# Mutating a nanobody against a YCII-related domain

The binder covered a mixed surface on a YCII-related domain-containing protein from Bacillota. Helices supplied exposed arginines and a nonpolar patch, while the neighbouring strands and loops were rich in proline, glycine and hydrophobic side chains.

Target sequence: MSENNSTPSGKMHFMLWSTPARATFRQDMTEEERNIMTQHVAYWTDKQTQGIALVFGPVLKNPAAPNGLGIVEAENEAQVSKWIAEDPAVIGGVMTTEFYPMLATLPKSYPRS

Starting nanobody (VHH): QVQLVETGGGLVQAGGSLRLSCATSGFISDDYSMGWYRQAPGKERELVASIVLGTIAYYADSVKGRFTISRDNAKNTISLEMNSLKPDDTAVYYCNIGNLLLFGSSNWGQGTQVTVSS

Here is the predicted structure of the unmutated complex.
Amino acid sequence: MSENNSTPSGKMHFMLWSTPARATFRQDMTEEERNIMTQHVAYWTDKQTQGIALVFGPVLKNPAAPNGLGIVEAENEAQVSKWIAEDPAVIGGVMTTEFYPMLATLPKSYPRS
Amino acid sequence: QVQLVETGGGLVQAGGSLRLSCATSGFISDDYSMGWYRQAPGKERELVASIVLGTIAYYADSVKGRFTISRDNAKNTISLEMNSLKPDDTAVYYCNIGNLLLFGSSNWGQGTQVTVSS
């Protein structure tokens, strides 16, 4: 049965890659920076409830210096640039975020037999 | 607030072994990393070993094969078994937990001194 297991949503998809501003961020994060990161998580959690952010979280290949990954649905690059610019972690200078277009496959309902 | 208390440090000859223990004041969920850092005089604090996602252990290259990190949820402890110790392992060792979603360490112990004599 299983043909193509994914169908694009009709929107574009982008991979977001966030890097802390310093290699020691995990070890020497200040209280102010911790508050910024709390706002950052809330920001993307809200995008997740809107269906904009499909997945987000730390990538733990190097747990001493993790990176953030996000997968978003957007109509265009300008939307993604705006969302990145409004991210509290970017505004606060604790992270820099780049993004790349990607082709996403998404789960779909079973077709009838 | 989870509190962390390190024990087990001391003076040992090169080639010897020590077991560090870190008592936590409560259960630490899988959303946290748990681990050990060390800091020698004049050096930056460096990751020695950590457990992430509850079971995945990571080690610094300088300690792989010699050190083992483990966790005992029934006793709320995190342990570091250190074998084949070298003078370069001399440092203050810190137990740590950190919220993975926040990219940060939220709690540090006071540290325990490990001194490896030649």
């Amino acid at each position: 049965m299983s043909e193509n297991n994914s169908t694009p949503s009709g929107k574009m998809h982008f991979m977001l890659w966030s890097t802390p501003a310093r290699a020691t961020f995990r070890q020497d994060m200040t209280e102010e920076e911790r508050n910024i990161m709390t706002q950052h998580v809330a920001y993307w959690t809200d995008k997740q409830t809107q269906g904009i952010a499909l997945v987000f979280g730390p990538v733990l290949k190097n747990p001493a210096a993790p990176n953030g990954l996000g997968i978003v649905e957007a109509e265009n690059e300008a939307q993604v640039s705006k969302w990145i610019a409004e991210d509290p972690a970017v505004i606060g200078g604790v992270m820099t975020t780049e993004f790349y277009p990607m082709l996403a496959t998404l789960p779909k309902s079973y077709p009838r037999s | 607030q989870v509190q962390l208390v390190e024990t087990g440090g001391g003076l040992v000859q090169a080639g010897g072994s020590l077991r560090l223990s870190c008592a936590t004041s409560g259960f630490i969920s899988d959303d946290y990393s748990m681990g050990w850092y060390r800091q020698a005089p004049g050096k930056e604090r460096e990751l020695v070993a950590s457990i992430v996602l509850g079971t995945i252990a990571y080690y610094a290259d300088s300690v792989k094969g010699r050190f083992t990190i483990s966790r005992d949820n029934a006793k709320n402890t995190i342990s570091l078994e250190m074998n084949s110790l070298k003078p370069d392992d001399t440092a203050v060792y810190y137990c740590n937990i950190g919220n993975l979603l926040l990219f940060g360490s939220s709690n540090w112990g006071q540290g325990t001194q490990v001194t490896v004599s030649s």

Numbering runs sequentially along each chain and follows no antibody scheme. All structures and outcomes here come from computational predictions assessed at the interface, and none was measured.

At the start, binder S33, Y37, N96 and S105 hydrogen-bonded to target R26. The binder's CDR2 lay over target L60 and P63, and its CDR3 reached target M37, V41 and P58. Each variant was made from, and compared with, the best design so far, called the parent.

## L100P, L101Q and S106N

In CDR3, binder L100 rested on target L60, L101 grazed target M37, V41 and P58, and S106 brushed target R34. Once L100P, L101Q and S106N were in the sequence, predicted affinity was far lower. No reliable pose emerged, so there were no new contacts to read and no way to divide the blame.

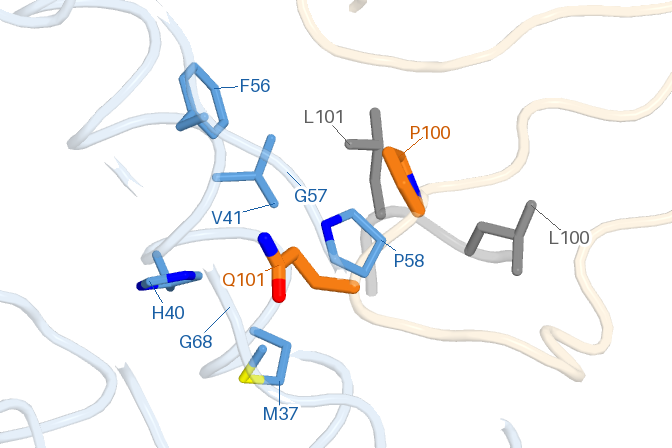
L101Q and L100P near target M37, V41, F56 and P58, with old side chains in gray, new ones in orange and target residues in blue. The close-ups each come from a single predicted structure, whose polar contacts are dashed; a bond that most other predictions lack is treated as absent in the text.

## L101Q and S106N

This variant kept binder L100 and changed only the light contacts of L101 and S106. Once L101Q and S106N were introduced, the nanobody became a much weaker binder in the prediction, again without a dependable pose. The proline was therefore not needed for such a loss.

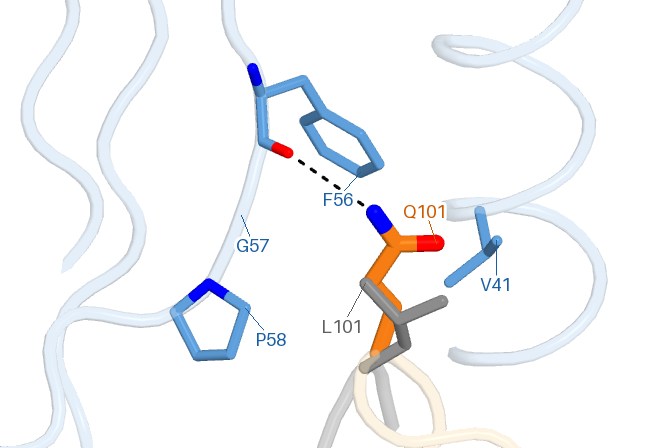
L101Q beside target V41, F56, G57 and P58.

## L101Q

Here only binder L101, at the edge of target M37, V41 and P58, was replaced. When the binder took on L101Q, its modelled engagement was severely impaired, and it found no convincing pose. Glutamine probably put a polar amide where nonpolar neighbours could not repay the cost of shedding water. Even a lightly touching residue could matter greatly.

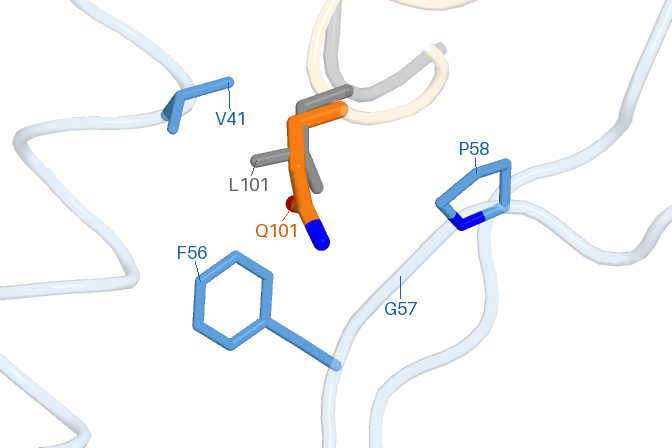
L101Q with target V41, F56, G57 and P58.

## L100P, L101Q and F103M

Alongside L100 and L101, this variant changed binder F103, which nestled among target F25, M37, P58, P66, N67, G68 and M95. Predicted affinity after L100P, L101Q and F103M stood far below the parent's, with no trustworthy pose. Since L101Q had been enough to do that alone, the result said little about its companions.

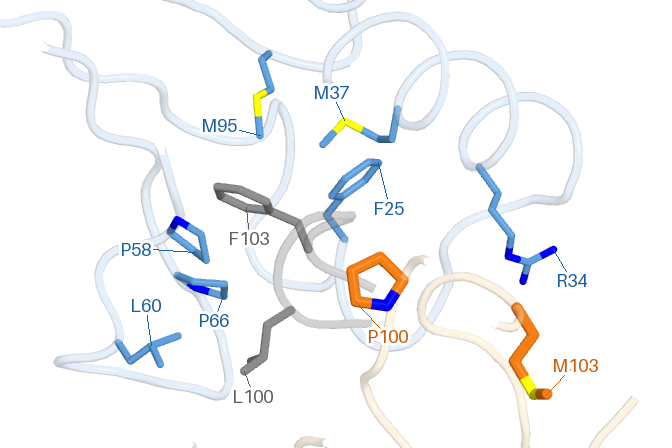
F103M and L100P, with the variant laid onto the parent's pose, near target F25, M37, P58, L60 and M95.

## V52F, L101I and S105E

Binder V52 in CDR2 sat against target L60 and P63, L101 skimmed the nonpolar patch, and S105 bonded to target R26, partly backbone to backbone. With V52F, L101I and S105E in the sequence, computed affinity was far lower. The pose was unresolved. Added bulk, altered branching or the new charge could each have been responsible.

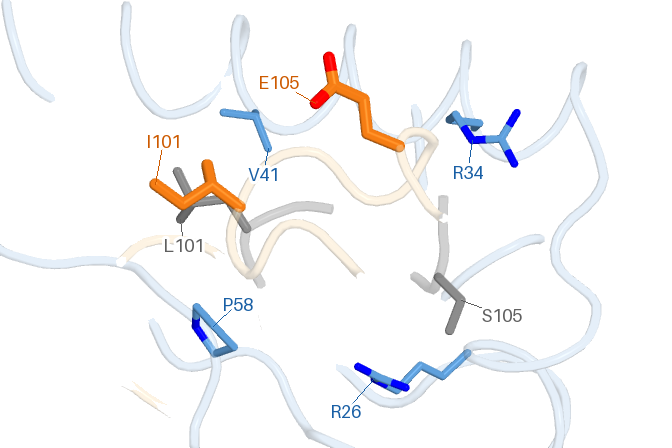
S105E and L101I, with the variant laid onto the parent's pose, near target R26, R34, V41 and P58.

## L101Y and F103Y

Binder L101 lay lightly on target V41 and its neighbours, while F103 filled the pocket lined by target M37, P66 and M95. Once L101Y and F103Y were introduced, the nanobody was predicted to bind much more weakly, and it could not be placed reliably. Either hydroxyl may have been hard to accommodate in these largely nonpolar surroundings.

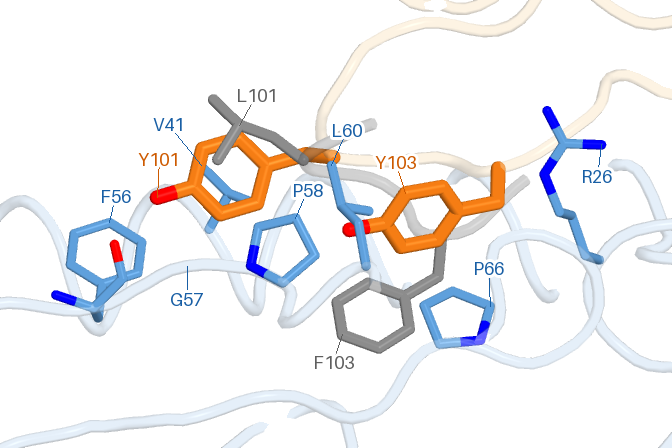
F103Y and L101Y, with the variant laid onto the parent's pose, near target V41, F56, P58 and P66.

## Y32D, G98D and F103M

Binder Y32 in CDR1 had no stable target contact, G98 just reached target R26, and F103 occupied its pocket. When the binder took on Y32D, G98D and F103M, its predicted engagement was enhanced, and this variant became the parent.

D98 formed a salt bridge with target R26, while D32 stayed out of contact. M103 kept target M37, P66, N67 and M95 and added P20, though it left F25, P58 and G68. Binder S50 gained a hydrogen bond to R26 and L100 reached P58, while S105 lost its bonds to the R26 backbone. Charge pairing and a flexible pocket filler were both plausible benefits, but neither was isolated.

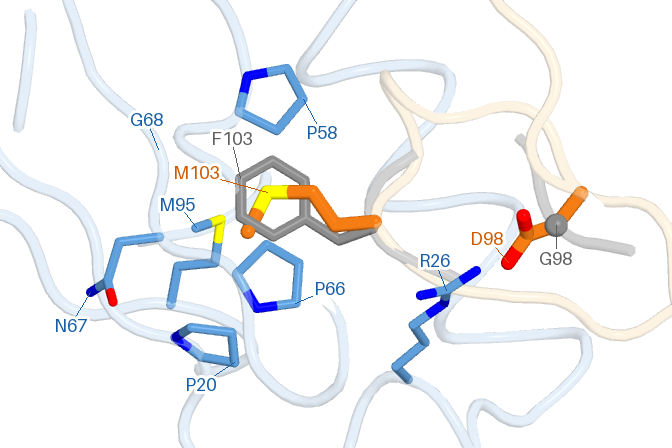
F103M and G98D with target P20, R26, P66, N67 and M95.

## G104F, S105D and S106R

In the new parent, binder G104 and S105 brushed target R26 and M29, and S106 brushed target M29, E31 and R34. Computed affinity after G104F, S105D and S106R stood far below the parent's. No credible pose remained. Three small residues had grown at once, which may have crowded the loop against the target.

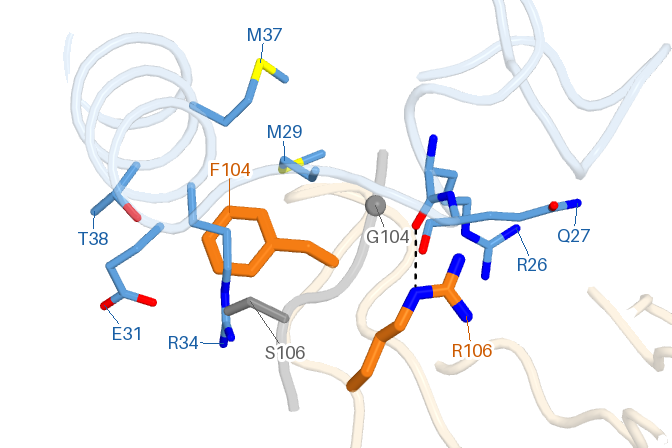
G104F and S106R near target R26, M29, E31 and R34.

## L53F, Y58V and L101I

Binder L53 leaned on target L60, Y58 on target P63, and L101 now on target V41. Once L53F, Y58V and L101I were in the sequence, predicted affinity was far lower and the pose uncertain. Both variants containing L101I had now fared badly, but each also altered CDR2, so the isoleucine could not be singled out.

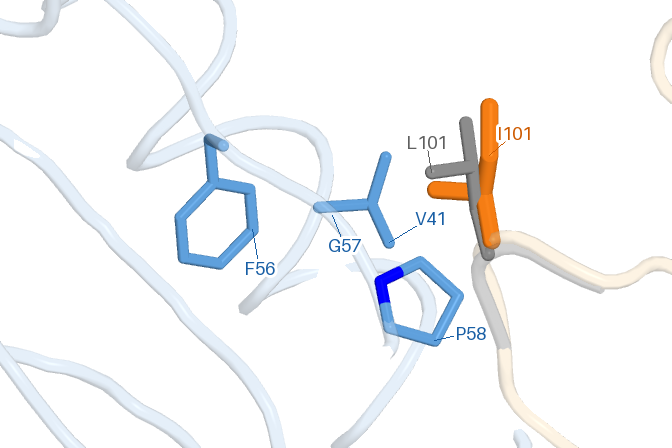
L101I beside target V41, F56, G57 and P58.

## L101F and S106N

Binder L101 rested on target V41, and S106 made only glancing contact with target M29, E31 and R34. With L101F and S106N introduced, the nanobody became a tighter binder in the model, and both mutations were carried forward.

F101 lay against target F56, G57 and P58, and N106 met target T30. A flat, nonpolar ring probably suited this stretch of strand, where glycine leaves the backbone exposed. That reading fitted the loss with glutamine, although the asparagine may have shared the credit.

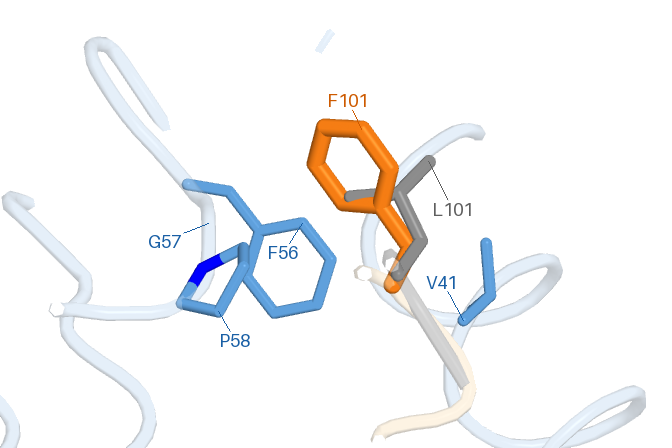
L101F with target V41, F56, G57 and P58.

## M103P

Binder M103 reached target P20, M37, P66, N67 and M95. When the binder took on M103P, its predicted engagement was impaired. P103 retained only M37, and the pose shifted. Binder S33 and Y37 lost their hydrogen bonds to target R26, which new contacts with target P63, A64 and R26 apparently did not offset. Proline was probably too short to fill the pocket as methionine or phenylalanine had.

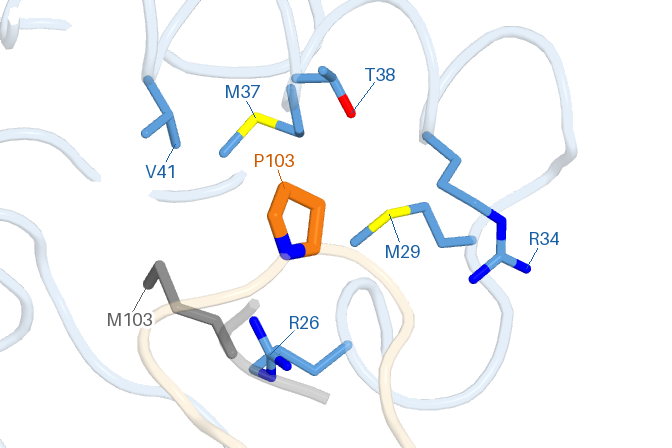
M103P, with the old binder laid onto the new pose, near target R34, M37, T38 and V41.

## S105K

Binder S105 only grazed target R26 and M29. Modelled affinity after S105K stood far below the parent's. K105 lay against target R34 in a shifted pose, where binder Y37 bonded to target Q27 instead of R26, S33 also let go of R26, and F101 left target F56. A long, positive side chain was probably a poor fit so close to two arginines.

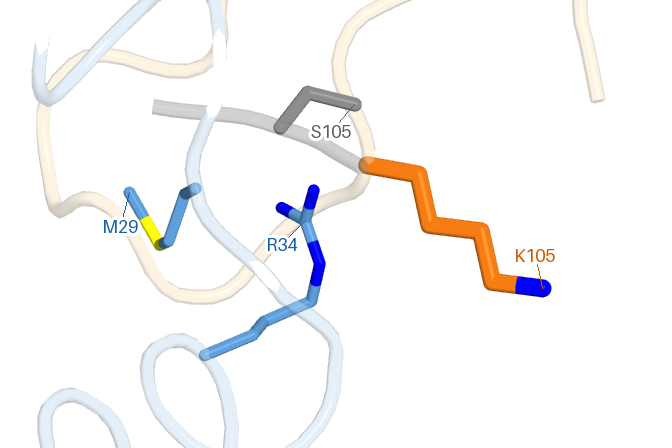
S105K beside target M29 and R34.

## L102I

Binder L102 sat against the helical face at target R34 and M37. Once L102I was in the sequence, computed affinity was far lower. I102 lost both partners and merely brushed target R26. The pose moved much as it had with S105K, costing the same bonds to R26 and the contact with F56. Isoleucine matches leaucine in size but branches nearer the backbone, so shape probably mattered here beyond hydrophobicity.

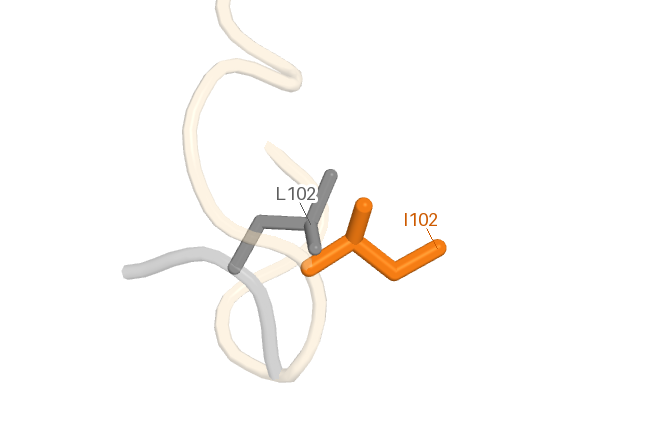
L102I, with the old binder laid onto the new pose and no target residue close enough to be drawn.

## D98Y

Binder D98 formed the salt bridge with target R26. Once D98Y was introduced, the nanobody became a much weaker predicted binder, with no settled pose. Tyrosine removed the charge and added bulk. Because glycine had supported a pose here in the starting design, crowding may have mattered as much as the lost bridge.

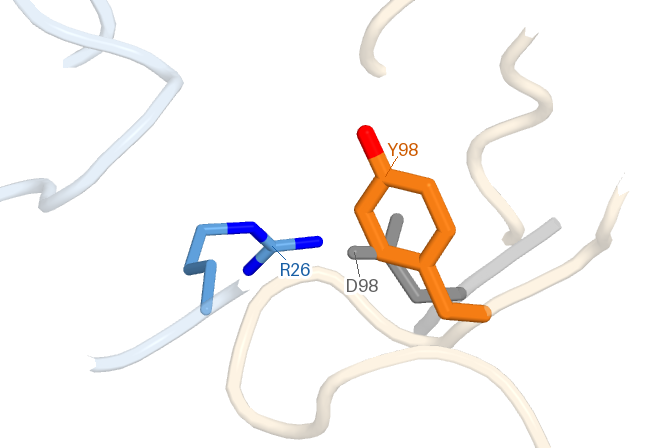
D98Y beside target R26.

## L100P

Binder L100 rested on target L60. When the binder took on L100P, its predicted engagement was greatly enhanced, and the variant became the parent.

P100 itself only skimmed target P58. Elsewhere, binder Q1 gained contact with target R34, and L47 and S50 with target P63, while D98 lost its bridge to R26. These contacts did not readily explain so large a gain; proline may have stiffened CDR3 in a favorable shape. Its earlier appearances had both been alongside L101Q, a reminder that a mutation cannot be judged from a combination alone.

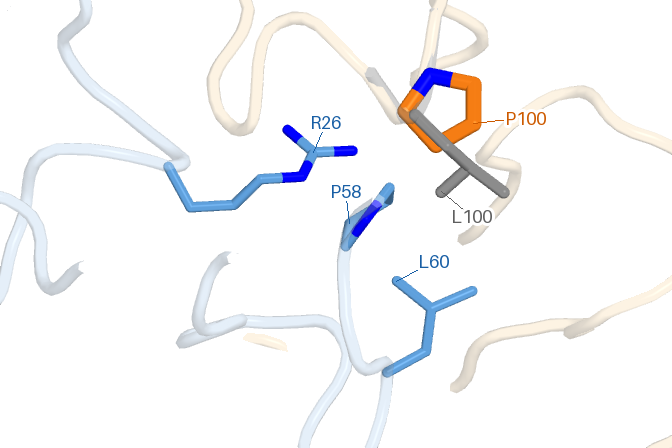
L100P with target R26, P58 and L60.

## D30R, M103P and S105D

Binder D30 in CDR1 had no lasting target contact, M103 filled its pocket, and S105 again shared a backbone hydrogen bond with target R26. Predicted affinity after D30R, M103P and S105D stood far below the parent's.

In the shifted pose, P103 lay on target R34, and neither R30 nor D105 held a steady contact. Binder D98 regained its bridge to R26, but S33 and Y37 lost their bonds to it. The vacated pocket probably contributed, given the earlier result with M103P.

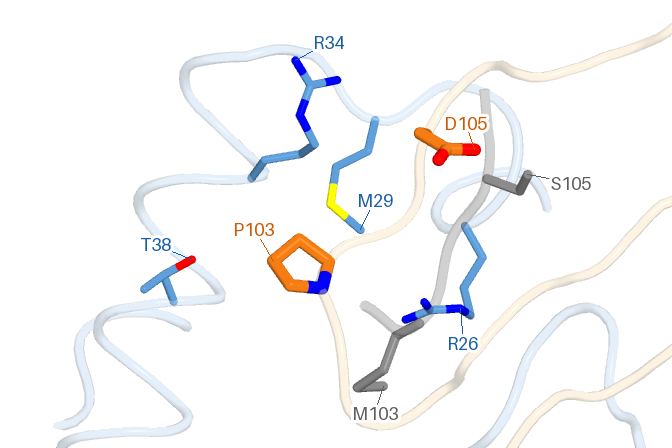
M103P and S105D, with the old binder laid onto the new pose, near target R26, M29, R34 and T38.

## S105R

This mutation changed only binder S105, the backbone partner of target R26. With S105R in the sequence, modelled affinity was far lower. R105 found no stable partner, and the binder shifted, again losing the S33 and Y37 bonds to R26 even as the D98 bridge returned. Repulsion was plausible, but variants with acids here had also fared poorly, so a need for a small, neutral residue fitted the whole series better.

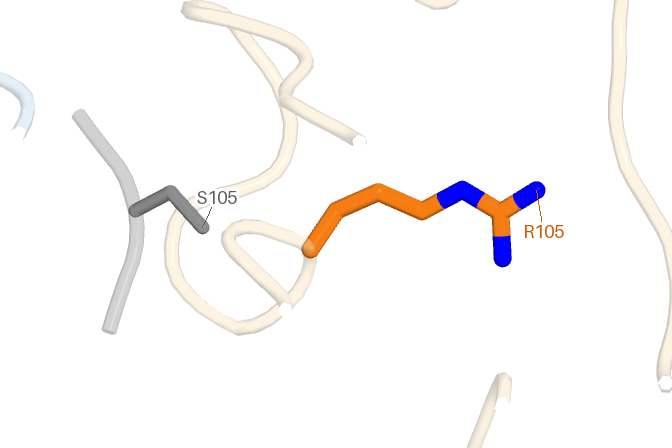
S105R, with the old binder laid onto the new pose and no target residue close enough to be drawn.

## G104S

Binder G104 lay in faint contact with target F25, R26 and M29. Once G104S was introduced, the nanobody was expected to bind far more weakly, and no reliable pose was found. The loop may have needed glycine's backbone freedom or had no room for a side chain, either of which would also fit the variant containing G104F.

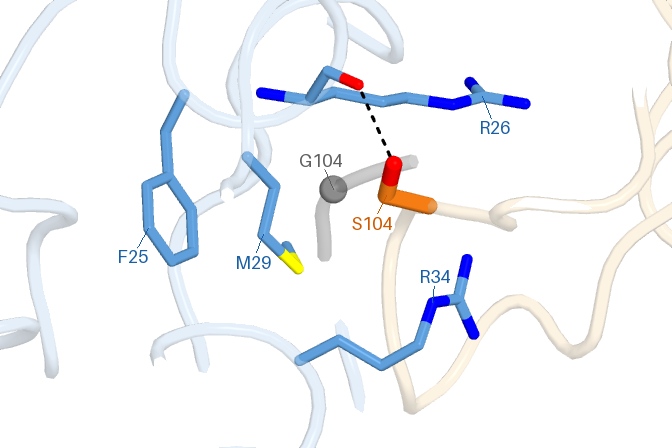
G104S near target F25, R26, M29 and R34.

## The final design

The best design overall was the L100P variant, which carried Y32D, G98D, L100P, L101F, F103M and S106N. Its predicted binding was far better than that of the start, and its interface was modelled with confidence. In that model, binder D98 formed a salt bridge with target R34, and N106 hydrogen-bonded to R34 and lay against target M29.

Final sequence: QVQLVETGGGLVQAGGSLRLSCATSGFISDDDSMGWYRQAPGKERELVASIVLGTIAYYADSVKGRFTISRDNAKNTISLEMNSLKPDDTAVYYCNIDNPFLMGSNNWGQGTQVTVSS

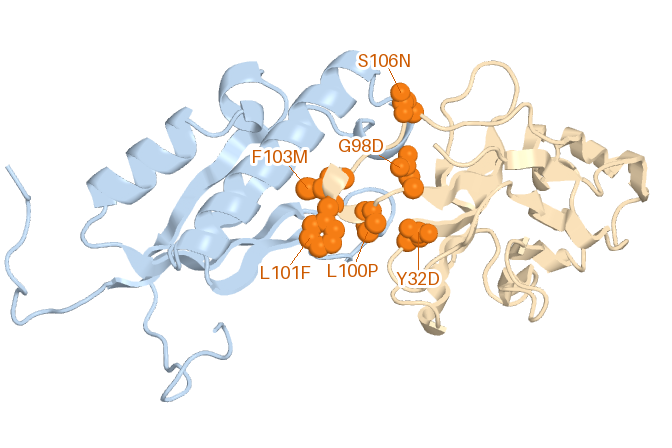
The final complex, with the target in pale blue, the binder in pale orange and side chains that differ from the start as orange spheres.

## What this target wants from a binder

The predictions favored a polar cradle for target R26, made by binder S33, Y37, N96 and the backbone of S105. Every shifted pose lost the S33 and Y37 bonds to it and fared worse. An aspartate at binder 98 could pair with either R26 or R34, but a salt bridge did not rescue a displaced binder.

They also favored a carefully shaped, nonpolar CDR3: proline at 100, phenylalanine at 101 over target F56, G57 and P58, leucine at 102 against target R34 and M37, and a long hydrophobic side chain at 103 reaching target P66 and M95. Glycine at 104 and serine at 105 were best left alone. Binder L47, S50, V52 and Y58 covered target P63, and W108 met target Q27, though none of these was tested singly.

The changes to avoid, by these predictions, were a polar residue such as glutamine at 101, isoleucine at 102, proline at 103, tyrosine at 98, even a small side chain at 104, and a charged one, especially lysine or arginine, at 105.